The target was a DUF1684 domain-containing protein from a Saprospiraceae bacterium: MNNSRSPLTADDLKYLDFFPMDETWKLQCTCQKISDAKPFEMPTYSGVTRTYLLYADAKCKYKDQNLTLQLYKNIHQPINPLYKNNLFLPFKDFTNNEGTYGGGRYINLLDTDIKNEKIEIDFNKSYNPWCAYSDGFNCPIPPRENHIEIEVNAGEKNFKGMYKKQGS

The starting binder was a nanobody (VHH): QVQLQESGGGLVQAGGSLRLSCKASGIFDDQDTKTWYRQAPGKERELVALIQGSDDLLTVDSVKGRFTISRDNVQNTVYLEMNNLKPEDTAVYYCNANVGEPFGMYWGQGTQVTVSS

Folding the sequences together gives this model.
Amino acid sequence: MNNSRSPLTADDLKYLDFFPMDETWKLQCTCQKISDAKPFEMPTYSGVTRTYLLYADAKCKYKDQNLTLQLYKNIHQPINPLYKNNLFLPFKDFTNNEGTYGGGRYINLLDTDIKNEKIEIDFNKSYNPWCAYSDGFNCPIPPRENHIEIEVNAGEKNFKGMYKKQGS
Amino acid sequence: QVQLQESGGGLVQAGGSLRLSCKASGIFDDQDTKTWYRQAPGKERELVALIQGSDDLLTVDSVKGRFTISRDNVQNTVYLEMNNLKPEDTAVYYCNANVGEPFGMYWGQGTQVTVSS
Repeated sequence: MNNSRSPLTADDLKYLDFFPMDETWKLQCTCQKISDAKPFEMPTYSGVTRTYLLYADAKCKYKDQNLTLQLYKNIHQPINPLYKNNLFLPFKDFTNNEGTYGGGRYINLLDTDIKNEKIEIDFNKSYNPWCAYSDGFNCPIPPRENHIEIEVNAGEKNFKGMYKKQGS
Repeated sequence: QVQLQESGGGLVQAGGSLRLSCKASGIFDDQDTKTWYRQAPGKERELVALIQGSDDLLTVDSVKGRFTISRDNVQNTVYLEMNNLKPEDTAVYYCNANVGEPFGMYWGQGTQVTVSS
């Protein structure tokens, strides 16, 4: 039962890799909450699902490119009240398997970050699913709506350490 | 509203000292690994120090003996004590935490440290 703990040891943290911080990847987006959203089962690469709510649509601009991104809220029971404001942004982009993890990357946000129907989405904070480091996790598959059709050259890159096998 | 908040940066003369703080929200506890990274202009982010639990510590060789990481579980705060600062320590310092699935990895917004000669 190690699903609640990082698979990375202290020594592994030396092998995390990141793009340089790039202020142009801090996007100022308009954000519209979805009032009638229904729960759905978000698939994971292991085949296990988790219950999410499609919480909001964010419309962002990177240079001359328009991006529409869906923000999700984990509502899988039992609800942990400490995370009640958390939003989840899973995404893929053209860097996947070209320097970043092939399964996509994630950004964590808060619903309280939405102010006056705007939110900052900072791709420099994008991080790898734990599946990039080890088997044995149920990592959400980024929905097709969040497949970004440009290179997002920001955030975490491929892990340079040893992939951890749990066996079988 | 922020989940990790760094503070304590500033301008200091070489040889001086600073203490950085990373205040965490209630979603983090003393079982999470807290890590300090830094990034100088034009350079990649680099690990500086980490604390796992109450006493499992690591500092990288470039700051060993000068920087100390510690934790106050009552305040839910991690500290980086930086002594004998050098101009090459100039960077934005970021607090990082890693929590269990599905919550992943979290970063603060950073705090600037500038060391003048």

At the site, the nanobody's framework covered target F18 with Y37, R45 and W107, and target M21 with Q39 and Y94. CDR1 and CDR2 met target A10, L13, K14, L82 and Y83, while CDR3 made hydrogen bonds to target S4, N86, N108, Y127 and W130. Numbering runs sequentially along each chain and follows no antibody scheme. All structures and outcomes here were computed, and none was measured. Each step mutated the baseline, meaning the best design so far.

The first step was M105Y, at a CDR3 methionine that rested against target Y127. Computed binding went down sharply. The variant could not be placed reliably on the target, perhaps because a rigid ring fits less easily here than a flexible methionine.

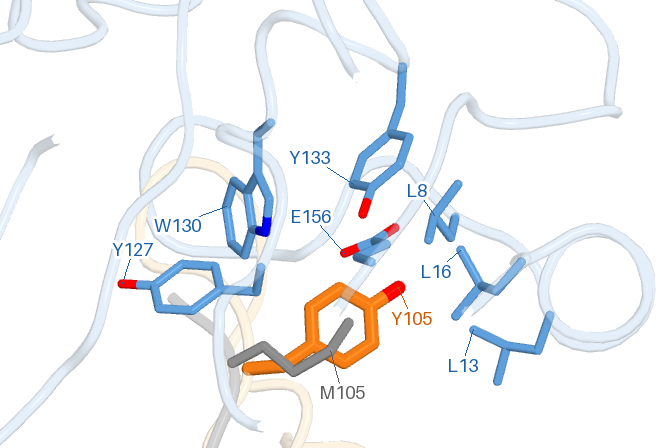
M105Y laid onto the earlier pose, with the old side chain gray, the new one orange, and target residues including L16, Y127 and Y133 blue. Each close-up shows one of several predicted models, with close polar atoms joined by dashes; only those that persist from model to model count as bonds in the text.

G100N changed a CDR3 glycine whose backbone was hydrogen-bonded to that of target S4. The variant ranked lower. It had no dependable binding pose, so there were no contacts to explain the loss.

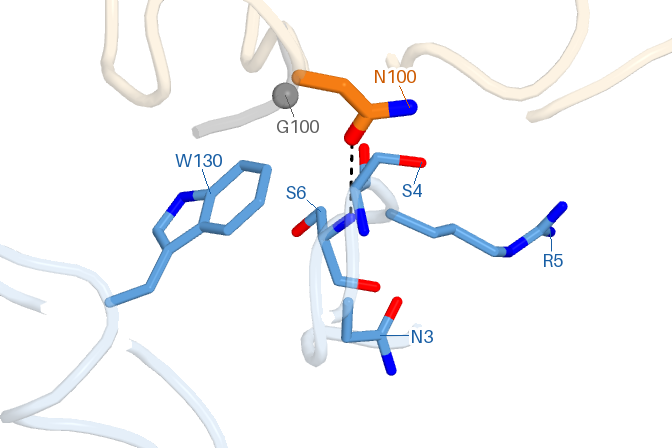
G100N beside target S4, R5 and S6.

G100L put leucine at the same contact with target S4. Predicted affinity was lower, and the placement was again uncertain. Glycine allows unusual backbone angles, which the loop may have needed in its starting form.

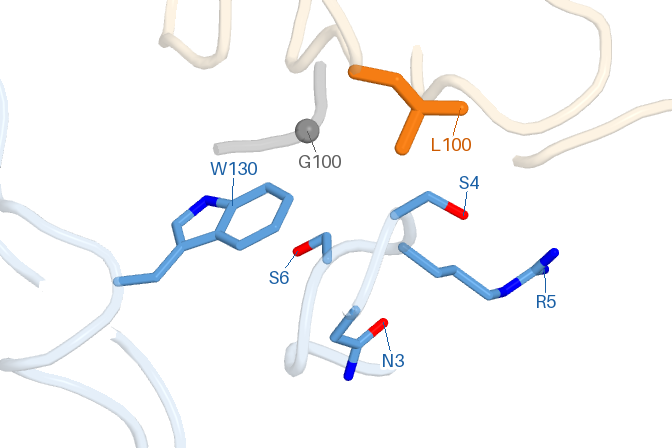
G100L near target S4, R5 and W130.

G26S+L50R+G100T altered all three CDRs. Binder G26 had grazed target L82, L50 had covered target A10 and L13, and G100 had bonded to target S4. The modelled interface deteriorated badly, leaving no clear pose. Arginine seems a poor match for a nonpolar patch, but its effect was not isolated.

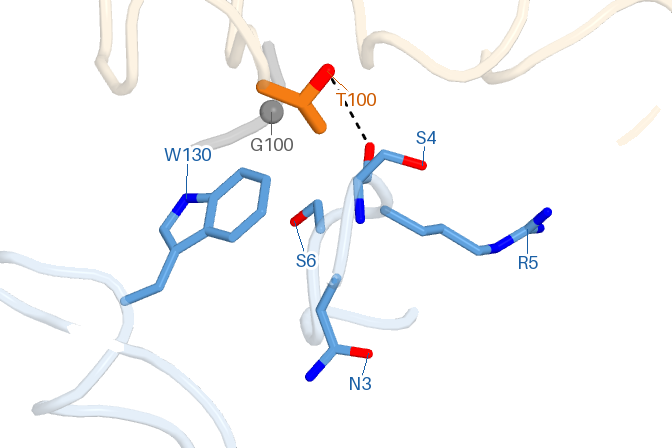
G100T with target S4, R5 and S6.

Next came L58T+N98R+F103Y. In CDR2, L58 had leaned on target K14, while in CDR3, N98 and F103 had hydrogen bonds to target W130 and Y127, respectively. Computed binding was about unchanged, and the starting design remained the baseline. R98 gained a salt bridge with target E156 and a hydrogen bond to target Y133. Y103 kept the backbone bond and added packing on target W130, but T58 only brushed the target. Gains and losses may have cancelled.

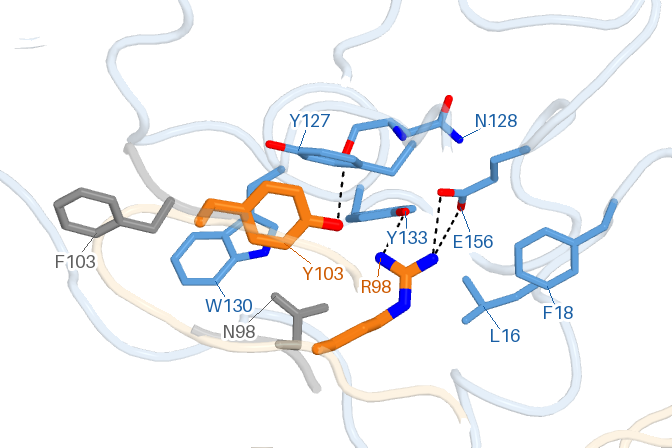
F103Y and N98R among target Y127, W130, Y133 and E156.

F103P replaced the phenylalanine that had a backbone hydrogen bond to target Y127. The modelled interface improved, and this variant became the baseline. P103 kept that bond, added one to target N108 and settled against target W130, while binder E101 now lay against target Y83. Proline restricts the backbone and may have held CDR3 in a shape suited to this surface.

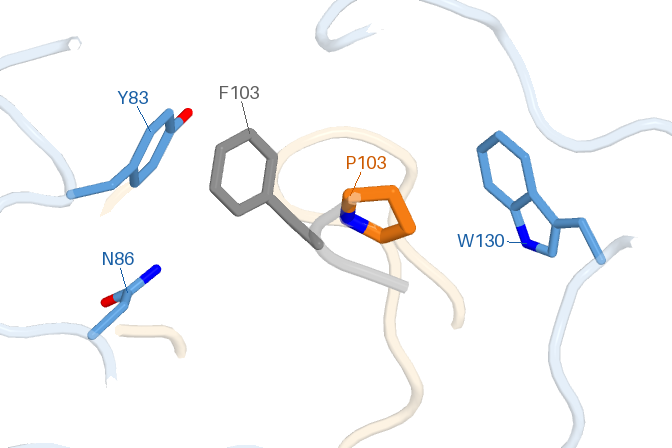
F103P with target Y83, N86 and W130.

With P103 in place, G104L changed the neighbouring glycine, which lightly touched target N108 and Y127. Predicted affinity was much lower. L104 reached target Y83 and N86, but the nanobody shifted, separating binder T33 from target L13 and binder Q39 from target P20 and M21. Making room for leucine probably cost contacts elsewhere.

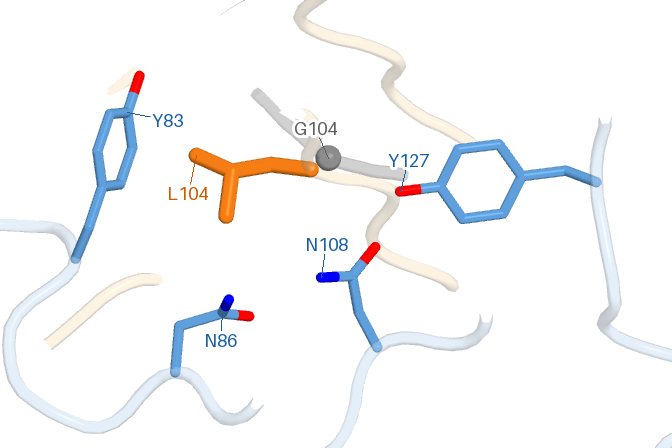
G104L near target Y83, N86, N108 and Y127, with the old binder laid onto the new pose.

Q52D altered a CDR2 glutamine that sat against target A10 and hydrogen-bonded to the backbone of target L8 and A10. Computed binding went down. D52 made no lasting contact with the target. Aspartate is shorter and lacks glutamine's amide donor, which likely left it unable to keep those bonds.

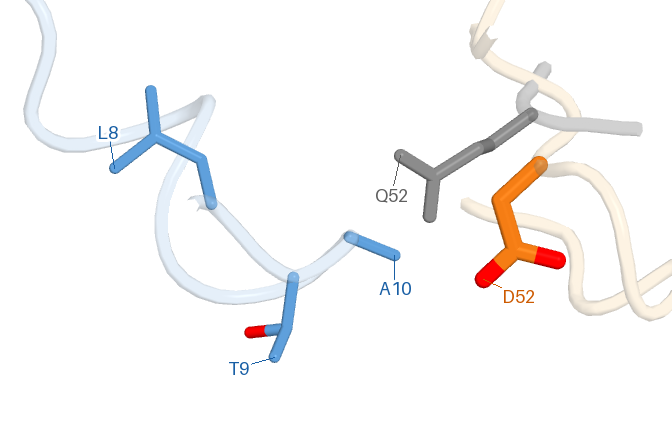
Q52D beside target L8, T9 and A10.

M105H returned to the methionine, which in this baseline touched target F18 and Y127. The mutation was predicted to diminish binding. H105 met target L16 and F18 and hydrogen-bonded to target Y133, but it left target Y127, and binder W107 lost target K125. The new polar bond apparently did not repay the lost packing.

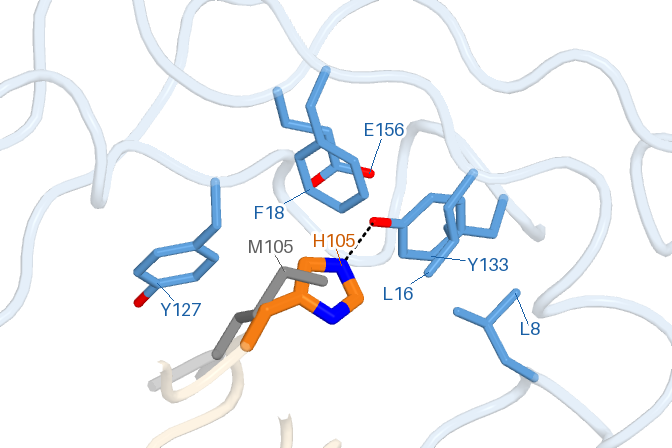
M105H among target L16, F18, Y127 and Y133.

D29F+P102V+G104T combined one CDR1 mutation with two in CDR3. D29 had no consistent partner, P102 rested on target Y83, and G104 skimmed target N108 and Y127. The variant ranked far lower and had no trustworthy pose. Crowding at binder position 104 was a plausible cause, though any of the three could have contributed.

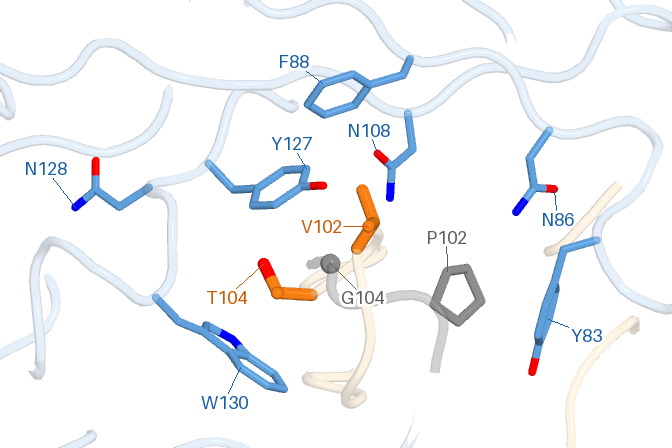
P102V and G104T laid onto the earlier pose, near target Y83, N108 and Y127.

F28I+P102Y+G104L changed the same two CDR3 residues, facing target Y83, N108 and Y127, along with CDR1's F28, which made no stable contact. Computed binding went down steeply, and no reliable placement emerged. G104L had been harmful alone, so this result said little about its two companions.

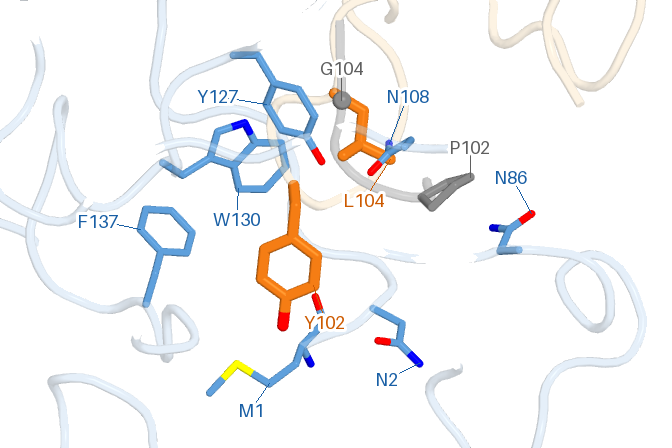
P102Y and G104L laid onto the earlier pose, near target N86, N108 and Y127.

M105F put phenylalanine where methionine met target F18 and Y127. Predicted affinity was lower. F105 kept target Y127 and made a backbone hydrogen bond to target N108, but gave up target F18. The nanobody also moved, and its T33 and Q39 lost contacts. Since even a nonpolar ring fell short, shape and flexibility probably mattered here.

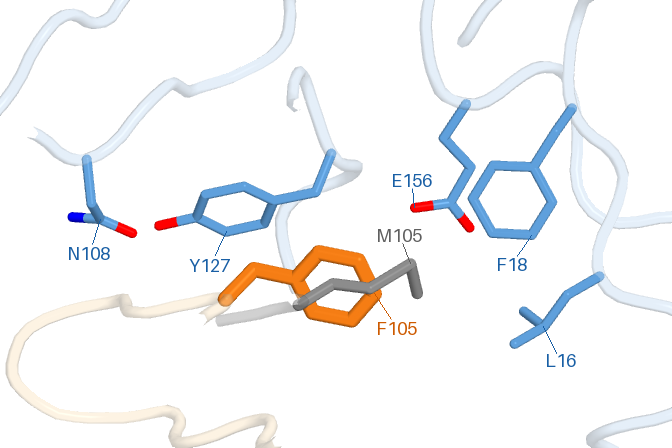
M105F with target F18, N108 and Y127.

P103D exchanged the proline that lay on target W130 and had backbone bonds to target N108 and Y127. The modelled interface deteriorated severely, with no settled pose. Aspartate would free the backbone and bring a charge beside an aromatic surface, either of which might explain the loss.

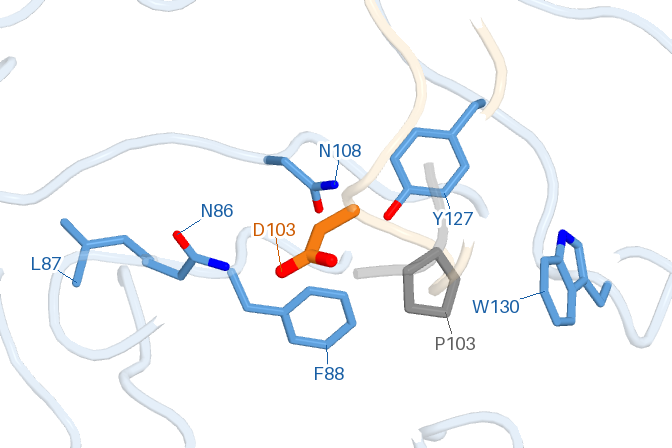
P103D laid onto the earlier pose, near target N108, Y127 and W130.

G100L+E101D+P102Y rewrote three consecutive CDR3 residues. G100 by now only grazed target S4 and W130, while E101 and P102 both lay against target Y83, E101 with a backbone hydrogen bond as well. Computed binding went up greatly, and all three mutations joined F103P in the baseline.

L100 packed against target R5 and formed a backbone-to-backbone bond with target S6. D101 hydrogen-bonded to target Y83, and Y102 covered target Y83 and N86 while hydrogen-bonding to the latter. Tyrosine's ring and hydroxyl plausibly suit this mixed aromatic and polar patch, but no single mutation can take the credit. G100L alone had lowered the starting design's rank, so its effect seemed to depend on the surrounding loop.

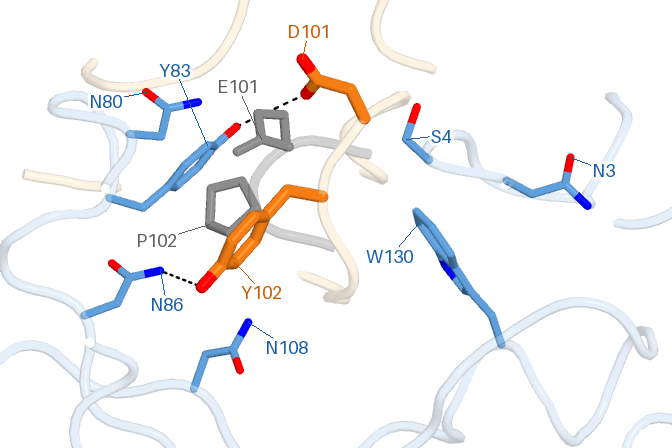
E101D and P102Y with target Y83, N86 and N108.

On this baseline, Q52D+D56V+G104L changed three residues with only faint contacts: Q52 and D56 of CDR2 with target A10, and G104 with target N108 and Y127. The variant ranked much lower and could not be positioned with confidence. Both Q52D and G104L had done harm singly, leaving the role of D56V unknown.

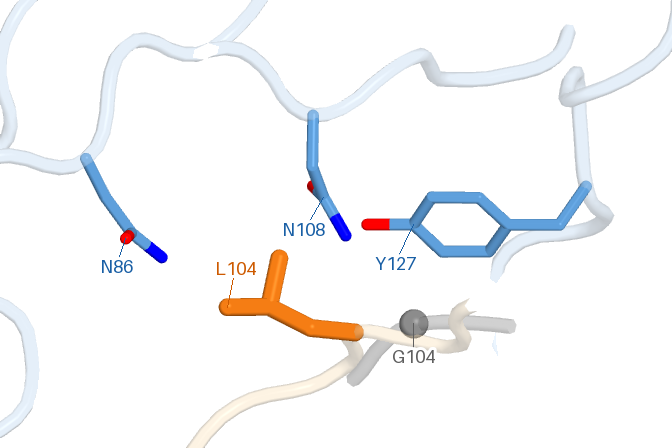
G104L near target N86, N108 and Y127.

G104L was then made alone, at the same glancing contact with target N108 and Y127. It was predicted to diminish binding strongly, and the pose was unresolved. The rewritten loop apparently still needed glycine's small size or backbone freedom.

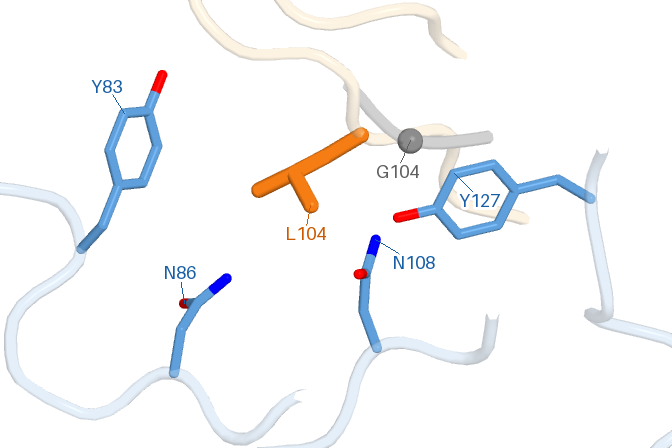
G104L with target Y83, N86, N108 and Y127.

N98K+G104L+M105H stayed within CDR3. N98 had brushed target L13, G104 had skimmed target N108 and Y127, and M105 had nestled among target L16, F18 and Y127. Predicted affinity was far lower, with no credible pose. The earlier losses from G104L and M105H suggested a cause, while N98K was never tested alone.

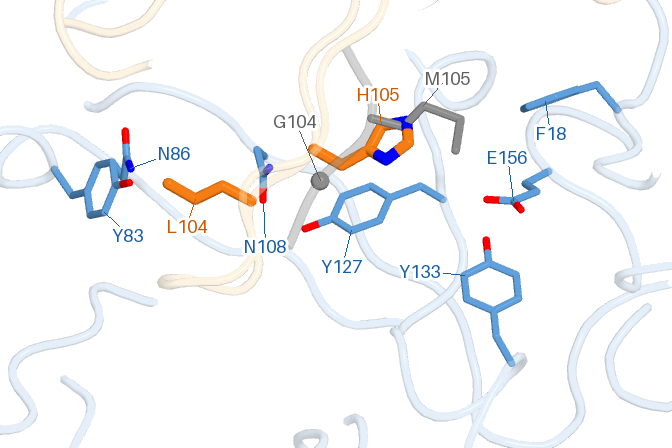
M105H and G104L among target F18, N108, Y127 and Y133.

The best design overall carried G100L+E101D+P102Y+F103P and ranked far higher than the start, with a confidently predicted interface: QVQLQESGGGLVQAGGSLRLSCKASGIFDDQDTKTWYRQAPGKERELVALIQGSDDLLTVDSVKGRFTISRDNVQNTVYLEMNNLKPEDTAVYYCNANVLDYPGMYWGQGTQVTVSS

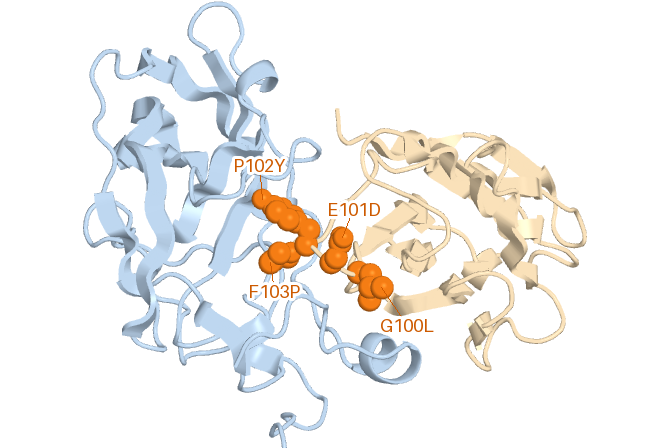
The whole final complex, with the target pale blue, the binder pale orange and the side chains that differ from the start as orange spheres.

For this target, the predictions favored a binder that kept a broad framework contact: Y37, R45 and W107 on target F18, and Q39 and Y94 on target M21. Binder T33 and L50 on target L13, and I27 on target L82 and Y83, supplied further packing.

In CDR3, they favored L100, D101 and Y102 as a set, with leucine against target R5, a short hydrogen-bond acceptor at target Y83 and a polar aromatic across target Y83 and N86. After these came proline at 103 against target W130, glycine at 104, a flexible nonpolar methionine at 105 among target L16, F18 and Y127, and Y106 bonded to target N108. They disfavored aromatic rings at binder position 105, aspartate at 52 or 103, and added bulk at 104, where every variant that replaced the glycine ranked far lower even though it hardly touched the target.